# Fitting a minibinder to a hydrophobic patch with an acidic rim

This site on a bacterial PIN domain protein poses two chemical problems at once. Its center is a patch of aromatic and aliphatic side chains that calls for closely fitting nonpolar partners. Around it lie aspartates and a glutamate, which are costly to shield from water unless the binder offers charges or hydrogen bonds in return.

Target sequence: MSKTLALDTNILVRAVLGDKVSNLLEKYNNNCQFLTPNNCYQELERHLPQILQKRKFQSDISSQAIADLAKIVIPITEEDYLQYKNEAQRRIKVRDPNDWEVVALAMHFDCPIWTEDKDFFGIGIATWNSQNVEIYLMQ

Starting binder, 74 residues: DEELVEVLRQGNVEAVEELFAYLVEERGSPRRAARKLFRLLLAADVEDEEVQNKAQEIIKRGFSQDSGFGDDDQ

Modelled complex:
């Protein structure tokens, strides 16, 4: 039985830079579909090189790490969830330009959101943080 | 993993190659091993420039061996 989960940009960053999210993705990849708006990958592409350059990493390793992640967390084009834009924006009144896209994606696929951001509380879509997401993934 | 991080911190170029070979056996593919080595290198914050550069060379090679995407074609 396949489960679907929408990830925000912060979770993508954690997947690249840390072990906890990456290990969960690898563990459940065969049983779960991990999705994210394409714009979250565009945001990751803007920020990751700057983070890694401070750690003496060559610039092209960022592109390769992102391409590797994209094999596991699938980018979804705006066209697929655009119909939910107005309702998503109404539900999540925040300053991050990508938050409505995660909400709209989750509406389109009728799935929960994996996020650490408390701005997703109370919007009427189930949310899971990294501490608890495995509860959902195991069901 | 703390032991593997310490291999990077205290090791030389040969130790990095041995670590990667170990990870390939443990993880089953060069791409998965590269993913793990990348995160170990991040955690280690290696100061030895030769070790840092060798590890990055190995990571990039591991990522490209399994990729069919255009990101690595260039």
């Amino acid at each position: 039985m396949s489960k679907t989960l929408a990830l925000d940009t912060n979770i993508l960053v954690r997947a690249v830079l840390g072990d906890k999210v990456s290990n969960l993705l690898e563990k459940y990849n065969n049983n779960c579909q991990f999705l994210t708006p394409n714009n979250c990958y565009q945001e990751l592409e803007r920020h990751l090189p700057q983070i890694l350059q401070k750690r003496k990493f060559q610039s092209d390793i960022s592109s390769q790490a992102i391409a590797d992640l994209a094999k596991i967390v699938i980018p979804i084009t705006e066209e697929d969830y655009l119909q939910y834009k107005n309702e998503a924006q109404r539900r999540i009144k925040v300053r991050d330009p990508n938050d409505w896209e995660v909400v709209a994606l989750a509406m389109h696929f009728d799935c929960p959101i994996w996020t650490e951001d408390k701005d997703f509380f109370g919007i009427g879509i189930a949310t899971w943080n990294s501490q608890n997401v495995e509860i959902y993934l195991m069901q | 993993d703390e032991e593997l991080v310490e291999v990077l911190r205290q090791g030389n170029v040969e130790a990095v190659e041995e670590l990667f070979a170990y990870l390939v056996e443990e993880r089953g593919s060069p791409r998965r091993a590269a993913r793990k080595l990348f995160r170990l290198l991040l955690a280690a914050d290696v100061e030895d420039e030769e070790v840092q550069n060798k590890a990055q060379e190995i990571i990039k090679r591991g990522f490209s061996q399994d990729s069919g995407f255009g990101d690595d074609d260039q």

The target's Phe57 and Ile61 lie at the heart of the patch, while its Asp19, Glu26, Asp60 and Asp68 form the rim. The binder meets them mainly with helices 3 and 4.

All structures here are predictions, and designs are ranked by a computational score, not by experiment. Each edit is made on the best design so far and compared with it. In close-ups, the old side chain is gray, the new one orange and target residues blue.

## Helix 4 and the loop leading to it

D45E lengthens the binder's Asp45, a loop residue with no steady target contact. The variant ranked about the same and was set aside. Glu45 made no steady contact either, and a neutral result is unsurprising when the charge is preserved away from the interface.

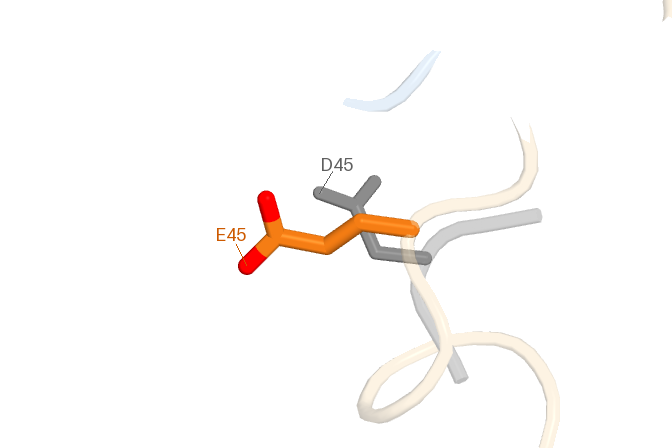
D45E, with no target residue close enough to draw. These views use one predicted model apiece and draw its polar contacts as dashes; the text goes by what most predictions agree on, which may be fewer bonds.

Q52F puts an aromatic ring on helix 4, where the binder's Gln52 hydrogen-bonded to the backbone of target Arg55. It ranked better and became the running best. Phe52 packed against target Lys56 and Phe57. Covering that nonpolar surface probably outweighed the loss of the hydrogen bond and of some contacts elsewhere.

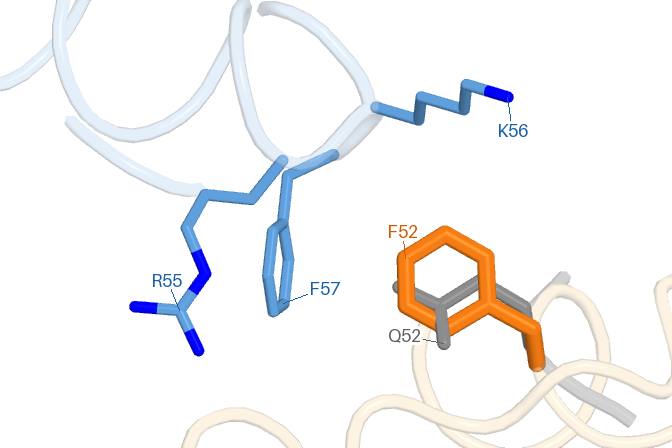
Q52F beside target Arg55, Lys56 and Phe57.

D45E was then tried on the Phe52 design, where the binder's Asp45 still had no steady partner. This time it ranked better and was kept. Glu45 remained out of contact, but binder Arg31 gained a hydrogen bond to the backbone of target Asp68, and binder Arg35 recovered its packing on target Glu26. Any effect seems indirect, and the contacts do not explain why the two attempts differed.

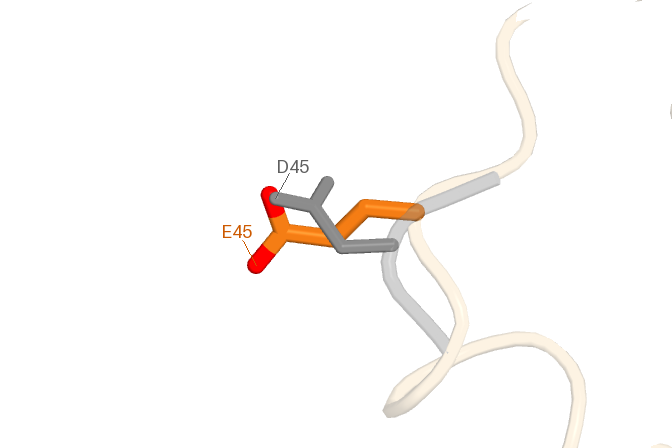
D45E again, with no target residue near enough to show.

F52V substitutes a small, branched side chain for the binder's Phe52, which rested on target Lys56 and Phe57. It ranked far worse. Val52 barely grazed Lys56 and no longer packed on Phe57, suggesting that a nonpolar residue helps little here without enough reach.

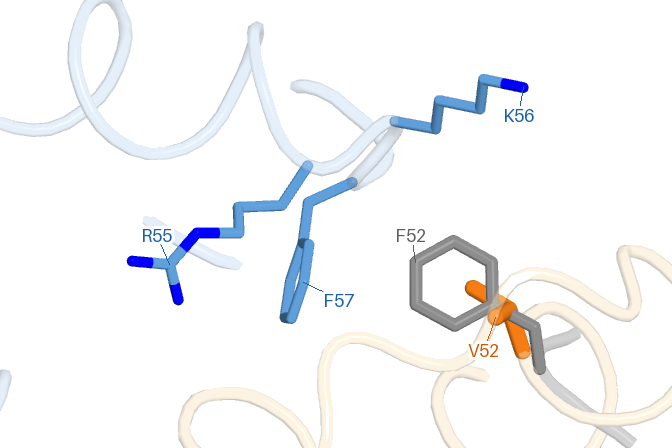
F52V beside target Arg55, Lys56 and Phe57.

K60S shortens the binder's Lys60, which formed a salt bridge with target Asp60, hydrogen-bonded to target Gln58 and lay against target Asp60, Ile61 and Gln64. The design ranked worse. Ser60 made hydrogen bonds only with target Gln64. Lysine supplies both a charged tip and a hydrocarbon stem, and serine's new bonds apparently could not make up for them.

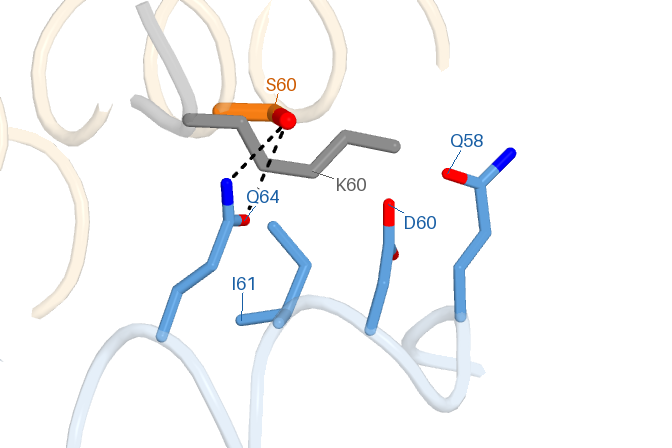
K60S with target Gln58, Asp60, Ile61 and Gln64.

F52L exchanges the binder's ring, packed on target Lys56 and Phe57, for an aliphatic side chain longer than valine. It ranked far worse. Leu52 reached Lys56 but missed Phe57. Of the residues tried here, only phenylalanine packed on the target's Phe57, so contact between the aromatic residues is the likeliest source of its advantage.

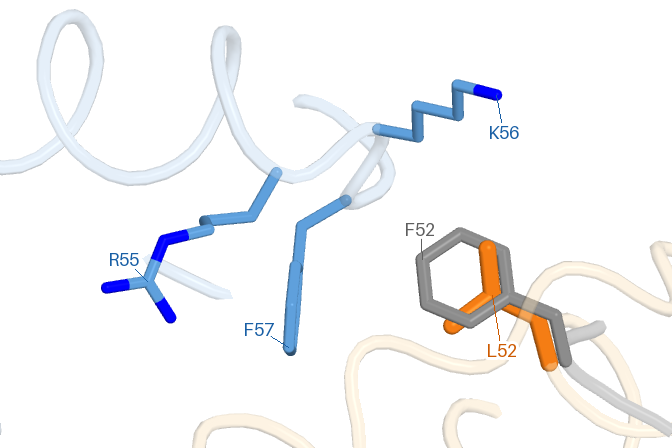
F52L beside target Arg55, Lys56 and Phe57.

## The middle of helix 3 and neighboring helix 2

F38L makes the same exchange on helix 3, where the binder's Phe38 touched target Val16, Leu52, Phe57 and Ile61. It ranked better and became the new best. Leu38 kept only Phe57 and Ile61, while binder Leu42 picked up target Leu52. The smaller residue may let the helix settle more comfortably on the patch. Notice that the same substitution can rank in opposite directions at different positions.

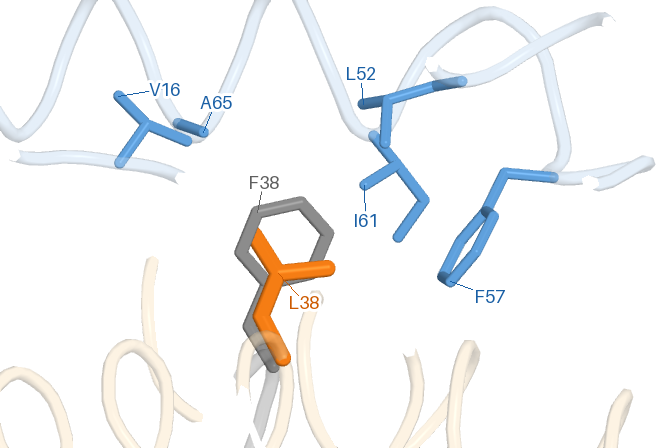
F38L among target Val16, Leu52, Phe57, Ile61 and Ala65.

E17R reverses the charge of the binder's Glu17, on helix 2, which had no steady contact with the target. It ranked worse. Arg17 found no partner either, so the interface contacts leave this result unexplained.

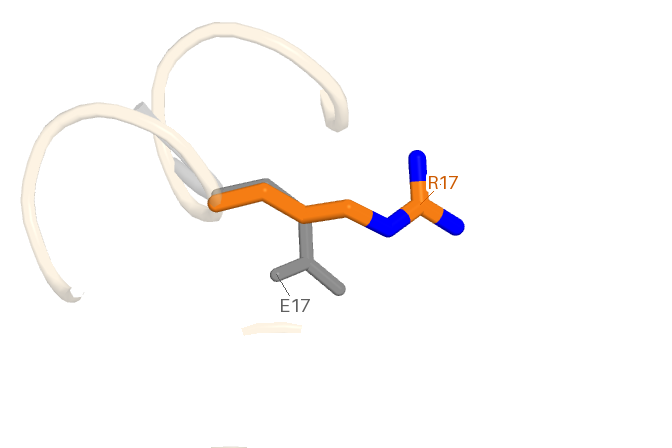
E17R, with no target residue close enough to draw.

K36A trims the binder's Lys36, which by this stage formed a salt bridge with target Asp19. The variant ranked far worse. Ala36 had no steady contact, and binder Arg27 and Gln56 lost touch with target Asn23 and Ile61, respectively. Removing a positive charge beside the acidic rim is a plausible cause, though those more distant losses may contribute.

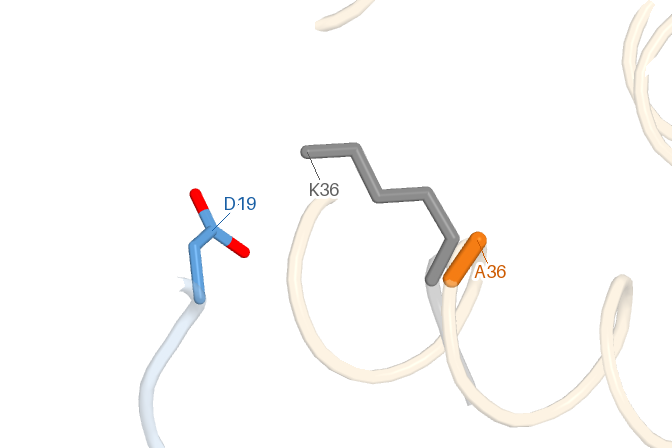
K36A beside target Asp19.

## The hydrophobic patch and its border

L38Q places a polar amide where the binder's Leu38 packed on target Phe57 and Ile61. It ranked far worse. No confident pose was predicted, so there are no new contacts to interpret. Burying an amide without hydrogen-bond partners is costly, which may be why this position accepted phenylalanine and leucine but not glutamine.

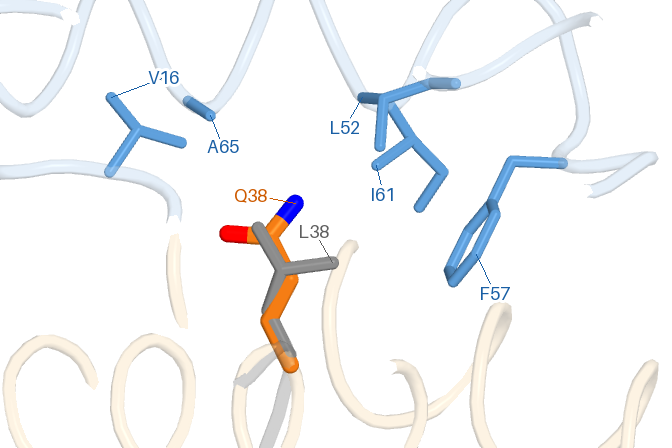
L38Q laid onto the earlier design's pose, with target Val16, Leu52, Phe57, Ile61 and Ala65.

L41Y brings a larger, hydroxyl-bearing ring to the binder's Leu41, another neighbor of target Phe57. It ranked far worse. Tyr41 still packed on Phe57, but binder Ile59 came off target Ile61, and binder Arg27 and Arg32 lost contacts at the rim. The added bulk may shift how the helices sit, even though the local contact survives.

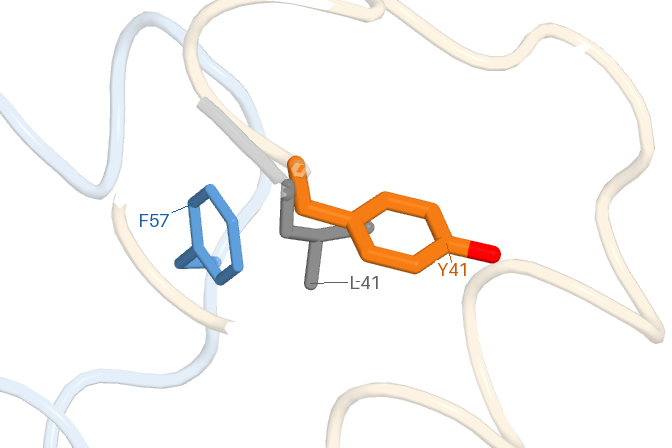
L41Y beside target Phe57.

R39L removes the charge of the binder's Arg39, which lay along target Val16 through Asp19, formed a salt bridge with that aspartate and hydrogen-bonded to target Ser22. It ranked far worse. Leu39 preserved most of the packing but neither polar interaction, and binder Arg35 lost its salt bridge to target Glu26. This border of the patch appears to need arginine's polar head as well as its stem.

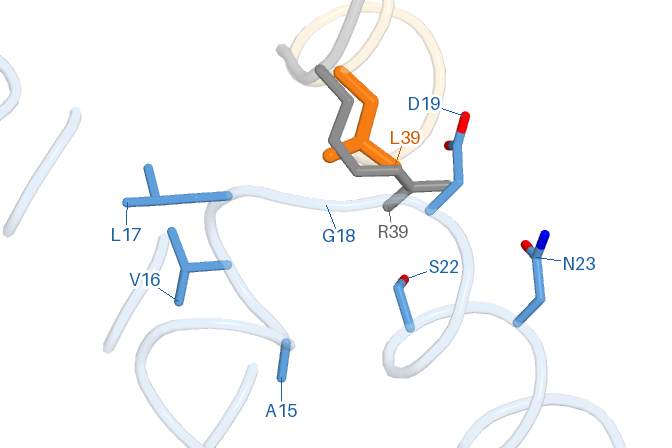
R39L with target Ala15, Val16, Leu17, Gly18, Asp19, Ser22 and Asn23.

Q56F introduces a ring at the binder's Gln56, which packed on target Phe57, Gln58 and Ile61 and hydrogen-bonded to the Gln58 backbone. It ranked far worse and gave no confident pose. Phenylalanine cannot supply that hydrogen bond and may be too bulky here. The exchange favored one helical turn away, at binder position 52, did not carry over.

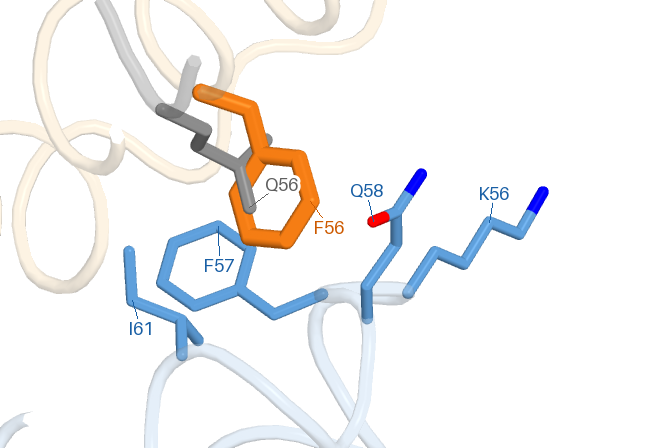
Q56F with target Lys56, Phe57, Gln58 and Ile61.

## The acidic rim

R31Q neutralizes the binder's Arg31, which engaged target Asp68 through a salt bridge and a hydrogen bond to its backbone, but also sat near the positive target Lys71. It ranked about the same, leaving the best unchanged. Gln31 barely touched Asp68. Lost attraction and relieved repulsion may have roughly canceled, so a salt bridge is best judged together with its surroundings.

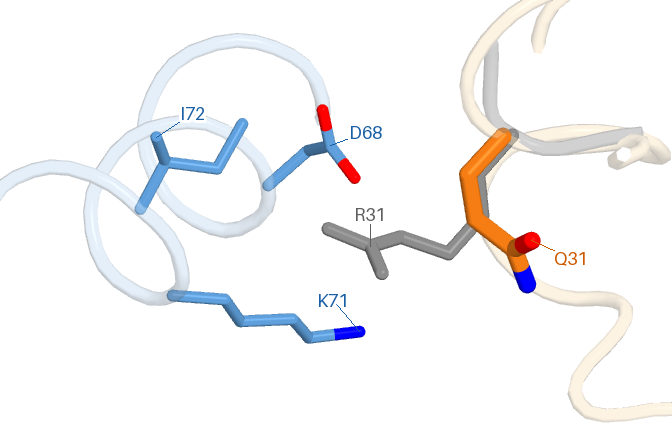
R31Q with target Asp68, Lys71 and Ile72.

K36R changes the shape of the binder's Lys36, the salt-bridge partner of target Asp19, while keeping its charge. It ranked worse. Arg36 retained the bridge, and binder Arg39 gained a hydrogen bond to the backbone of target Gly18. These contacts do not account for the drop. Taken with the alanine variant, the result suggests that charge helps here but is not the whole requirement.

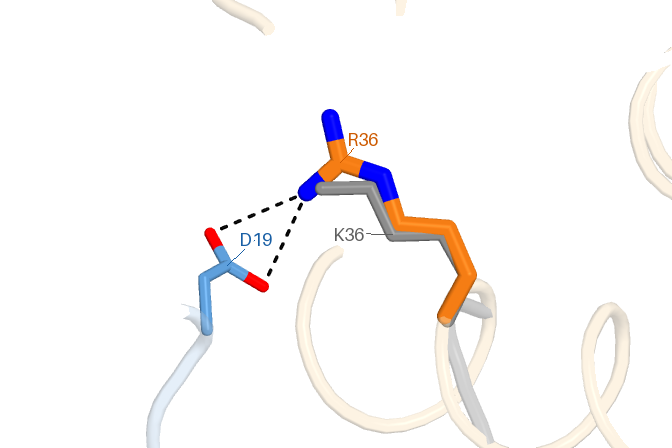
K36R beside target Asp19.

R35L puts a nonpolar residue in place of the binder's Arg35, which packed against and formed salt bridges with target Glu26 and Asp68. It ranked far worse. Leu35 packed on target Val16 instead, and binder Arg39 added hydrogen bonds to the target backbone. Those gains apparently did not offset losing the link between the acids.

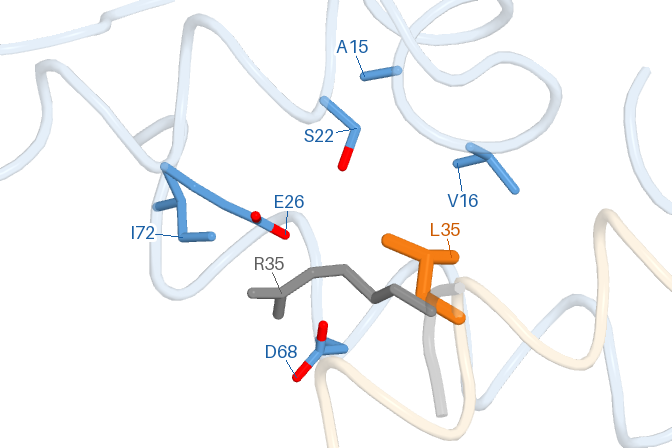
R35L with target Ala15, Val16, Ser22, Glu26, Asp68 and Ile72.

R35K offers a different positive group where the binder's Arg35 spanned target Glu26 and Asp68. It ranked far worse. Lys35 kept the salt bridges but stopped packing on Glu26, and binder Arg27, Arg32 and Arg39 also lost contacts. Arginine's broad, flat guanidinium group probably fills this space and steadies its neighbors in a way that lysine's compact tip cannot.

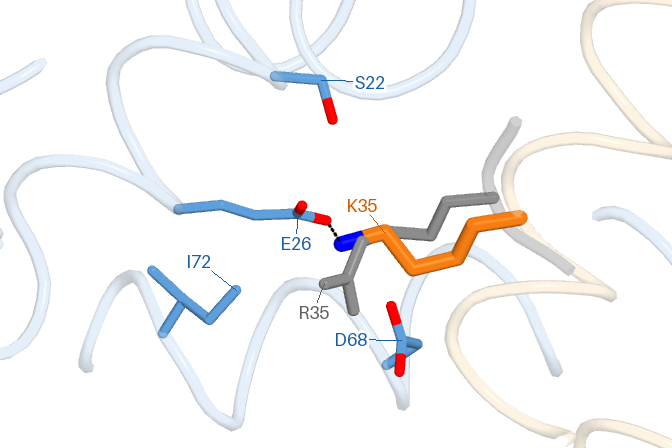
R35K with target Ser22, Glu26, Asp68 and Ile72.

## The whole interface

The overall best design carries F38L, D45E and Q52F. It ranked far better than the start, and its interface is predicted with confidence.

Final binder: DEELVEVLRQGNVEAVEELFAYLVEERGSPRRAARKLLRLLLAAEVEDEEVFNKAQEIIKRGFSQDSGFGDDDQ

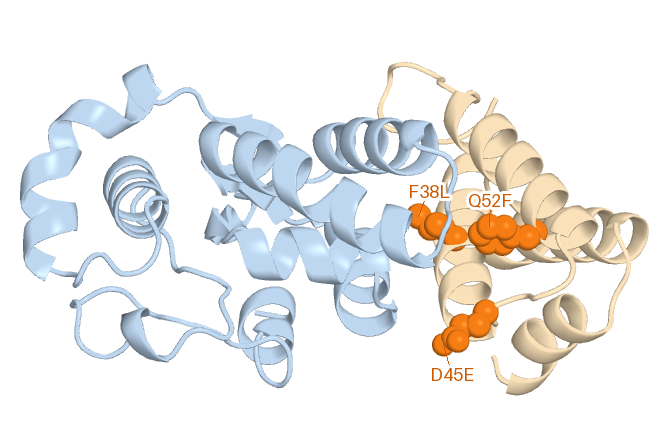
The final complex, with the target pale blue, the binder pale orange and side chains that differ from the start as orange spheres.

The predictions favor a binder that surrounds target Phe57 and Ile61 with nonpolar side chains sized to each position: leucine at binder positions 38 and 41, and phenylalanine at 52. Binder Leu42, Ile59 and Phe63 extend this packing but were never varied. Beside them, binder Gln56 suits a spot that offers both packing and a hydrogen bond to the target backbone.

At the rim, the predictions favor long, positive side chains: binder Arg35 between target Glu26 and Asp68, binder Lys36 and Arg39 at target Asp19, and binder Lys60 at target Asp60. Binder position 31 tolerates glutamine, and the preference for glutamate at 45 depended on the design it entered.

The changes to avoid in the binder are a polar residue at 38, large rings at 41 or 56, smaller aliphatic residues at 52, and loss of charge at 35, 36, 39 or 60. Even swapping lysine and arginine lowered the rank at 35 and 36, so this target appears to ask for a matching shape as well as a matching charge.